Client: What is the starting design, and how does it sit on its target?

Consultant: It is a nanobody against a response regulator receiver domain-containing protein from Pedobacter. The structures and outcomes here all come from computation, not measurement.

Client: These are the sequences, each numbered sequentially rather than by an antibody scheme.

Target: MMKALVADDEQIIRFGLKLVLKSLWPDIIVSEAQTLDGVADLISTNDFNLAILDINMPGSSGLENLIEFSLQNTTVIIFSGYEKTSSRIESLKQAGVDEFIFKDASVAEIKVALVSHF

Starting nanobody: QVQLQESGGGLVQPGGSLTLSCAASGYTSSIKRMGWFRQAPGKENEGVAAIFVRWGSPTYADSVKGRFTISRDNAKDTVYLRMNSLKPEDTAIYYCASSPRRPTLTENFDYWGQGTQVTVSS

Consultant: The binder's CDR2 lies along target residues K93 to F100. Its F52 rests on Q94, A95 and G96, W55 lies against K93, V97, E99 and F100, and R54 forms a salt bridge with E99. S57 hydrogen-bonds to the K93 backbone, and P58 and T59 to Q94. The binder's K32 in CDR1 and R102 in CDR3 both pair with the target's D98, and R102 also bonds to the backbone of L71, T74 and G96.

Client: What does F52Y in CDR2 do?

Consultant: The variant ranks about the same, so the starting design remains the current lead. Tyrosine covers the target's Q94, A95 and G96 as phenylalanine does, and the binder's R101 now touches N73. The added hydroxyl finds no partner in this model.

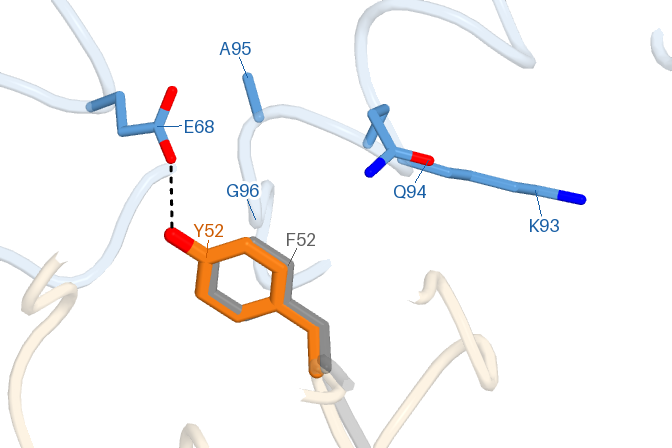
F52Y near target E68 and K93 to G96, with the old side chain gray, the new one orange and target residues blue. The close-ups each come from a single predicted structure, whose polar contacts are dashed; the text goes by what most predictions agree on, which may be fewer bonds.

Client: What about K32D in CDR1 with W55Y in CDR2?

Consultant: That is a large predicted loss, with no reliable placement on the target. Aspartate would put a negative charge where lysine pairs with the target's D98, and tyrosine offers a smaller ring to K93 and F100. Either could be responsible.

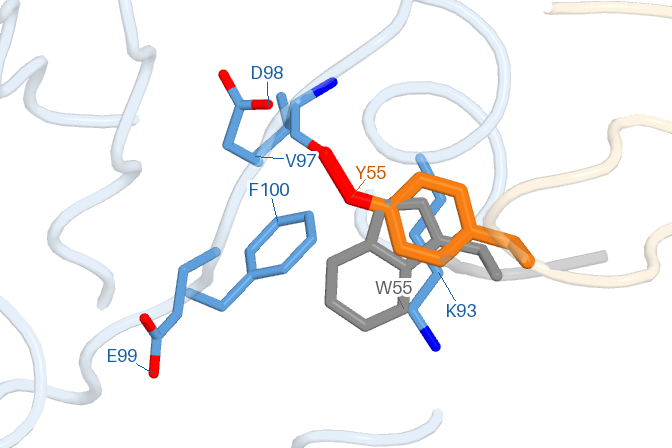
W55Y beside target K93 and V97 to F100.

Client: And K32Q with T59M in CDR2?

Consultant: This pair ranks far worse, and its position on the target is uncertain. Glutamine lacks the charge for a salt bridge with D98, while methionine lacks threonine's hydroxyl for bonding to Q94. Their effects cannot be separated.

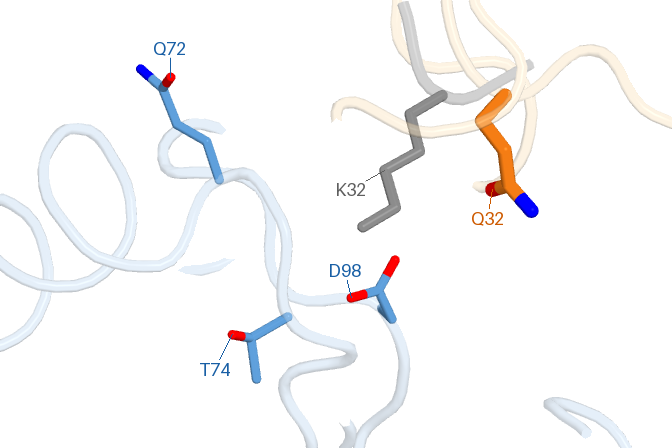
K32Q near target Q72, T74 and D98.

Client: How does T104S in CDR3 fare?

Consultant: It gives a predicted gain and becomes the current lead. Threonine only grazes the target's F69, and serine, a methyl group smaller, makes no lasting target contact. The contacts at this position do not explain the gain.

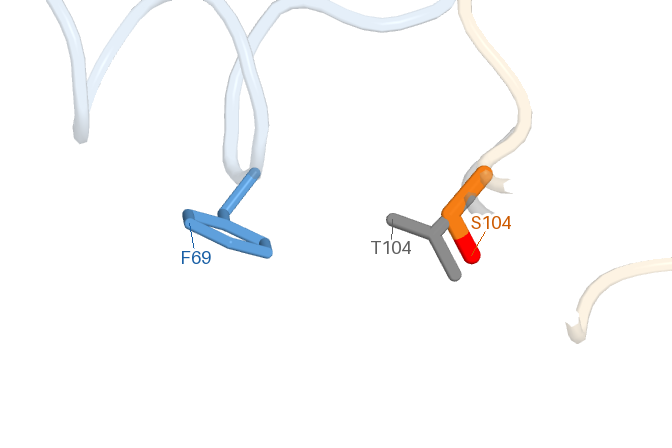
T104S near target F69.

Client: On that lead, what happens with S57G in CDR2?

Consultant: The predicted loss is large, and no dependable binding arrangement emerges. Serine bonds to the target's K93 backbone and sits against Q94. Glycine removes the side chain and makes the loop more flexible, and either effect might unsettle CDR2.

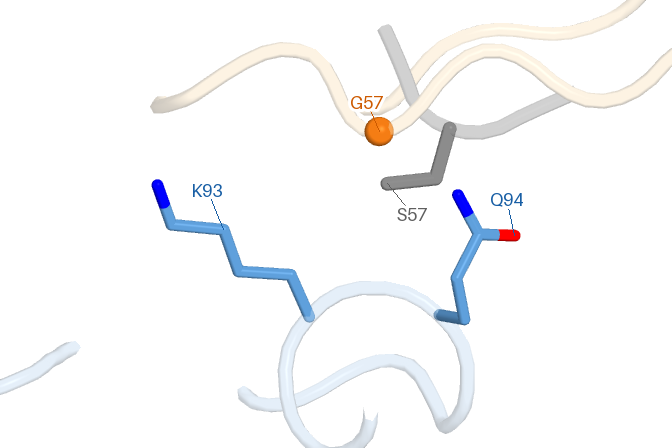
S57G beside target K93 and Q94.

Client: What about K32Y on its own?

Consultant: It ranks far worse, with no credible docked structure. In the current lead, lysine pairs with the target's D98 and also bonds to the T74 backbone. A bulky, neutral ring cannot replace that salt bridge. Together with the aspartate and glutamine variants, this suggests the site favors a slender, positive side chain.

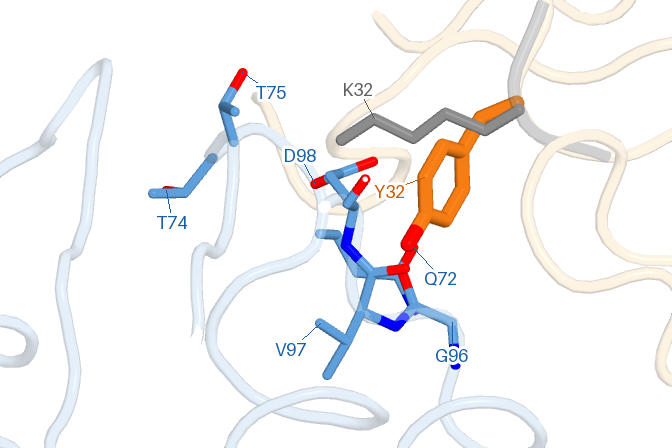
K32Y laid onto the earlier design's pose, near target Q72, T74 and D98.

Client: And F52W?

Consultant: Tryptophan brings a large predicted loss. It still covers the target's Q94, A95 and G96 and adds a hydrogen bond to the Q94 backbone, while the binder's R102 reaches V76. However, S57 loses its bond to K93. The larger ring may displace the neighboring part of CDR2, so an added bond is no guarantee of improvement.

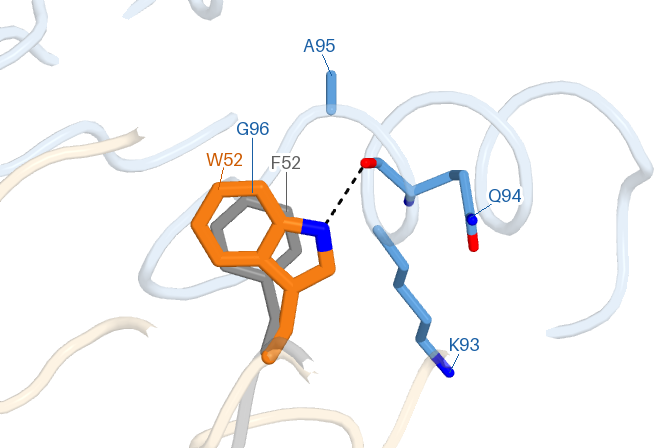
F52W against target K93 to G96.

Client: What does F52L do there?

Consultant: The variant ranks worse. Leucine only skims the target's K93, Q94 and G96. The binder's R102 and E107 gain bonds to Q72, but K32 loses T74, W55 loses V97 packing, and S57 loses its K93 bond. A flat, six-membered ring seems to fit this surface better than a branched chain or a double ring.

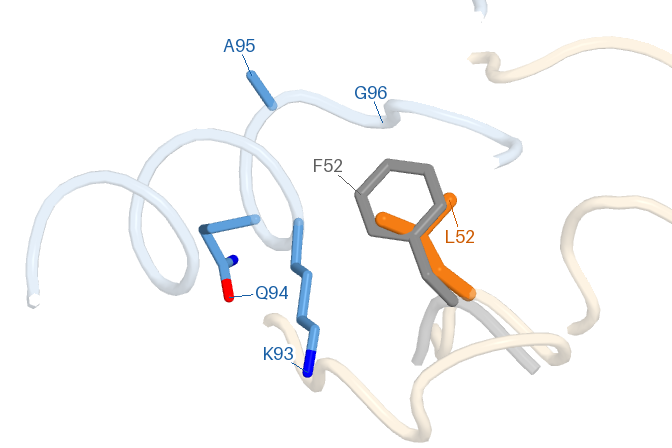
F52L near target K93 to G96.

Client: How about S57E with P100S in CDR3?

Consultant: Together they give a predicted loss. Glutamate touches the target's K93 and Q94, but gives up serine's bond to the K93 backbone and brings a negative charge close to E90. Repulsion is plausible. Neither residue at binder position 100 has a steady target contact, though removing proline could alter the loop.

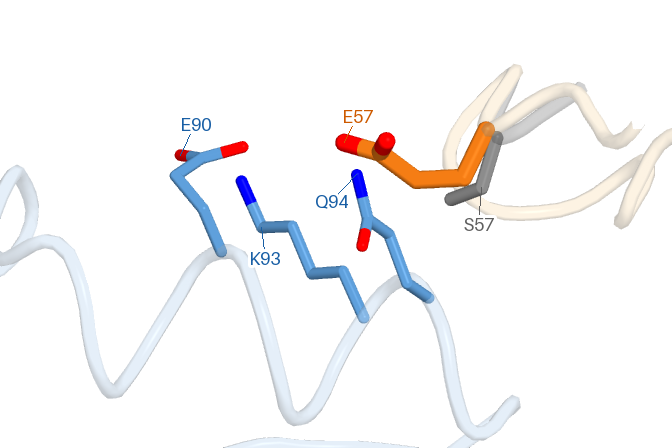
S57E near target E90, K93 and Q94.

Client: What if F52Y is combined with R102G in CDR3?

Consultant: That ranks far worse, and the model cannot place it with confidence. Glycine removes the side chain that pairs with the target's D98, lies against I67 and bonds to several backbone sites. Since F52Y alone is neutral on the starting design, R102G is the likelier cause, though it is not tested alone.

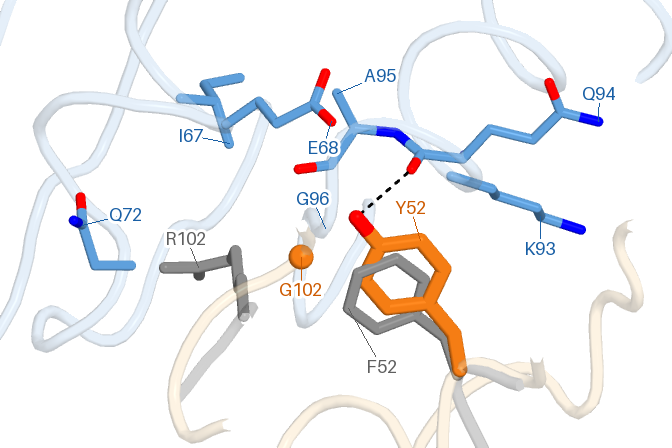
R102G and F52Y with target I67, E68, Q72 and K93 to G96.

Client: What does P103V in CDR3 do?

Consultant: It ranks better and joins T104S in the current lead. Valine, like proline, only brushes the target's Q72. Next door, the binder's R102 gains a backbone-to-backbone bond with Q72 and packing against Q72 and V76, although K32's bond to T74 and W55's packing on V97 go. Freeing the backbone from proline's ring may let R102 settle more closely.

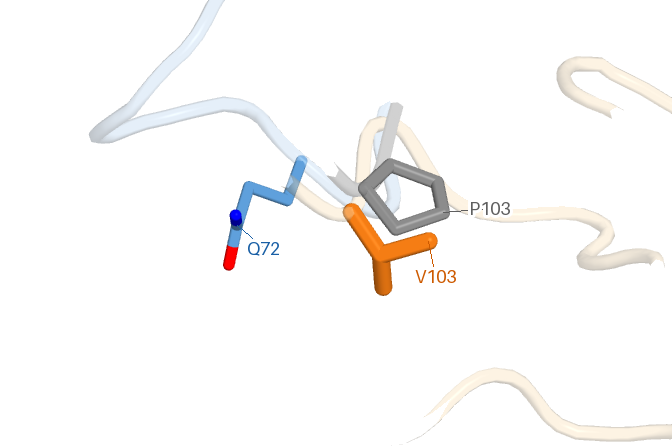
P103V beside target Q72.

Client: And F52Y with F109W in CDR3?

Consultant: The pair is a predicted gain, and both substitutions are carried forward. Y52 keeps the contacts with the target's Q94, A95 and G96, and now also touches and hydrogen-bonds to E68, giving its hydroxyl a partner. Neither residue at binder position 109 holds a target contact. Because F52Y makes no difference on the starting design, the gain could depend on W109, the earlier CDR3 changes or both.

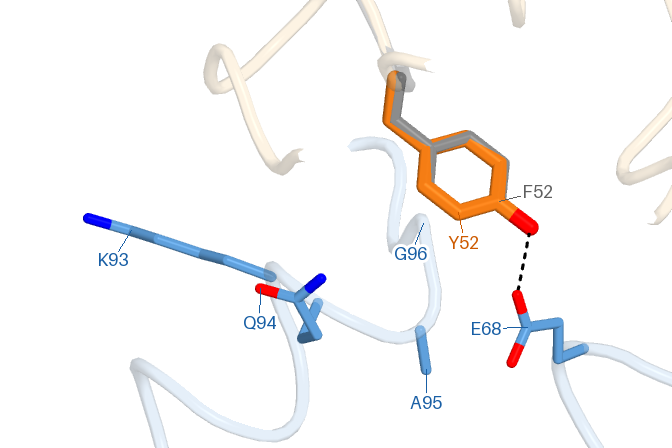
F52Y among target E68 and K93 to G96.

Client: From there, what about Y52R with S57T?

Consultant: A large predicted loss follows, with no trustworthy model of the complex. Arginine might seem suited to the target's E68, but it gives up the ring lying over Q94 to G96. Threonine keeps a hydroxyl but adds a methyl group that could crowd K93 and Q94. The blame cannot be assigned.

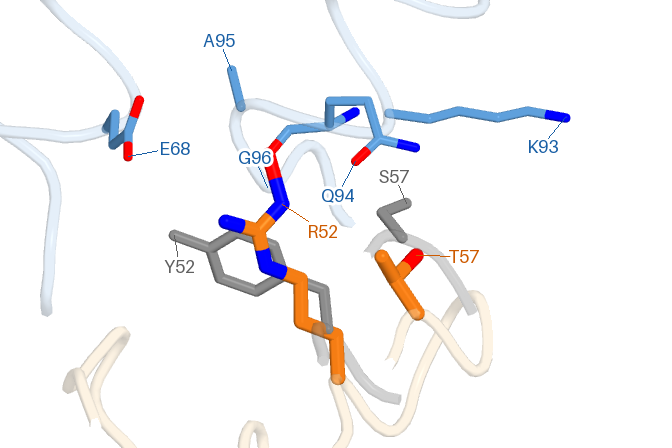
Y52R and S57T near target E68 and K93 to G96.

Client: How does W55E fare?

Consultant: It ranks far worse. Tryptophan lies against the target's K93 and F100 and bonds to the V97 backbone, whereas glutamate keeps only F100. The binder's S57 picks up packing with K93, but both Y52 and R33 lose their hold on E68. The broad ring probably helps seat the whole binder, and an acid may be unwelcome near D98 and E99.

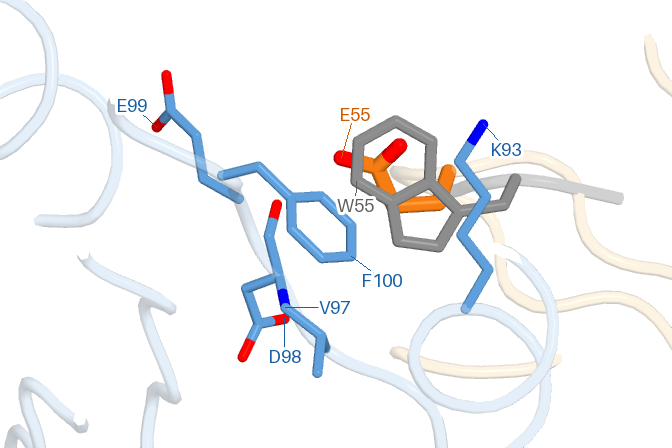
W55E beside target K93 and V97 to F100.

Client: What about R33G in CDR1 with R102H?

Consultant: The predicted loss is large, and the binder finds no convincing position. Glycine removes R33's salt bridge with the target's E68. Histidine is shorter than arginine and mostly neutral, so it is unlikely to reproduce R102's salt bridge with D98 and its backbone bonds. Either change could account for the result.

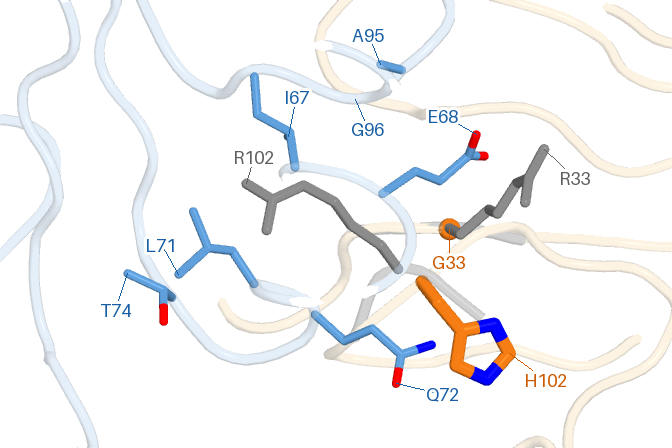
R102H and R33G laid onto the earlier design's pose, near target I67, E68, L71, Q72, T74 and G96.

Client: And S57N with P100L?

Consultant: This variant ranks worse. Asparagine keeps the bond to the target's K93 backbone and adds one to Q94. The binder's L100 grazes N73 and R101 meets Q72, but Y52 no longer rests against E68. The contacts offer no clear explanation, and either substitution might shift the fit.

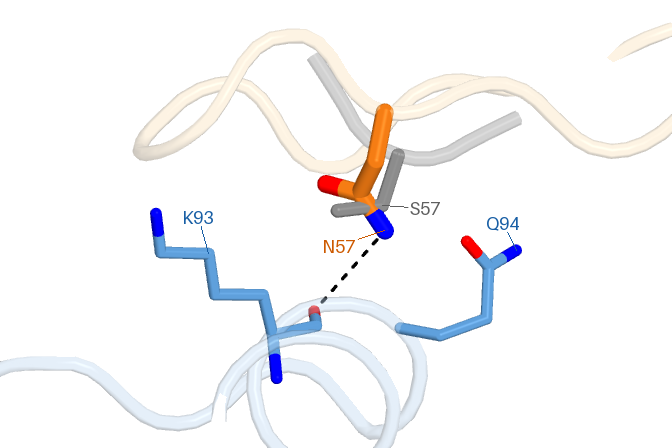
S57N beside target K93 and Q94.

Client: What does R54Y in CDR2 do?

Consultant: It produces a predicted loss. Arginine bonds to the target's D98 backbone and forms a salt bridge with E99, while tyrosine retains only a hydrogen bond to E99. This acidic stretch appears to prefer a positive partner over a merely polar one.

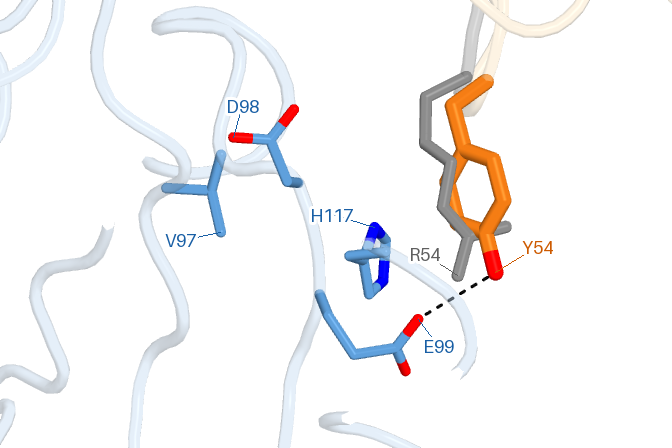
R54Y near target V97, D98, E99 and H117.

Client: And P58E in CDR2?

Consultant: The ranking is essentially unchanged, so the current lead stays. Both residues bond to the target's Q94 through their own backbone, which probably explains why such different side chains are tolerated.

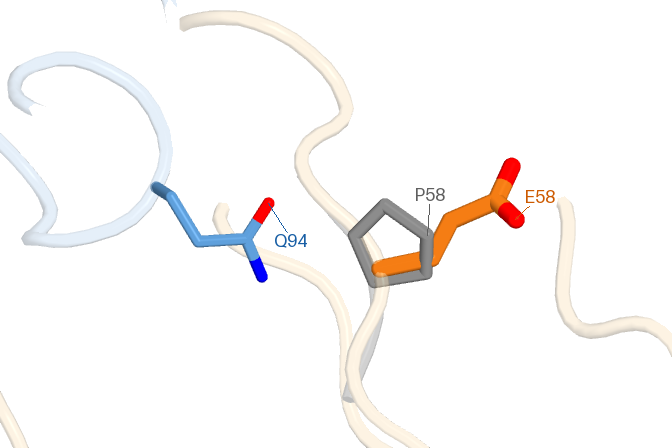
P58E beside target Q94.

Client: Which design is best overall?

Consultant: The one carrying F52Y, P103V, T104S and F109W. It ranks far better than the start, and its predicted interface is confident.

Final nanobody: QVQLQESGGGLVQPGGSLTLSCAASGYTSSIKRMGWFRQAPGKENEGVAAIYVRWGSPTYADSVKGRFTISRDNAKDTVYLRMNSLKPEDTAIYYCASSPRRVSLTENWDYWGQGTQVTVSS

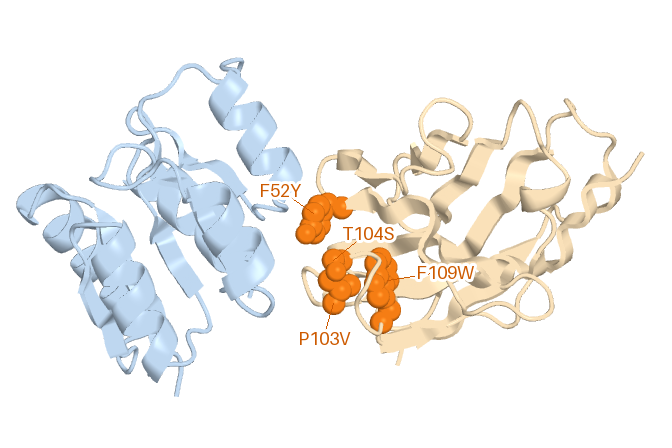
The final complex, with the target pale blue, the binder pale orange and side chains that differ from the start as orange spheres.

Client: So what does this target want from a binder?

Consultant: The predictions favor positive side chains facing its acids: binder K32 and R102 at D98, R54 at E99, and R33 at E68. R102 also ties into the target backbone from L71 to T74 and at G96, though it and R33 are only changed alongside other substitutions.

In CDR2, they favor a six-membered aromatic ring at 52 over the target's Q94 to G96, with tyrosine able to reach E68. They also favor tryptophan at 55 against K93 and F100, and serine at 57 bonding to the K93 backbone. Position 58 tolerates glutamate as well as proline. In CDR3, V103 and S104 rank better despite little direct contact, perhaps through loop shape.

The changes they disfavor are removing those positive charges, putting leucine or tryptophan at 52, stripping the side chain from 57, and bringing acids near the target's E90, D98 or E99.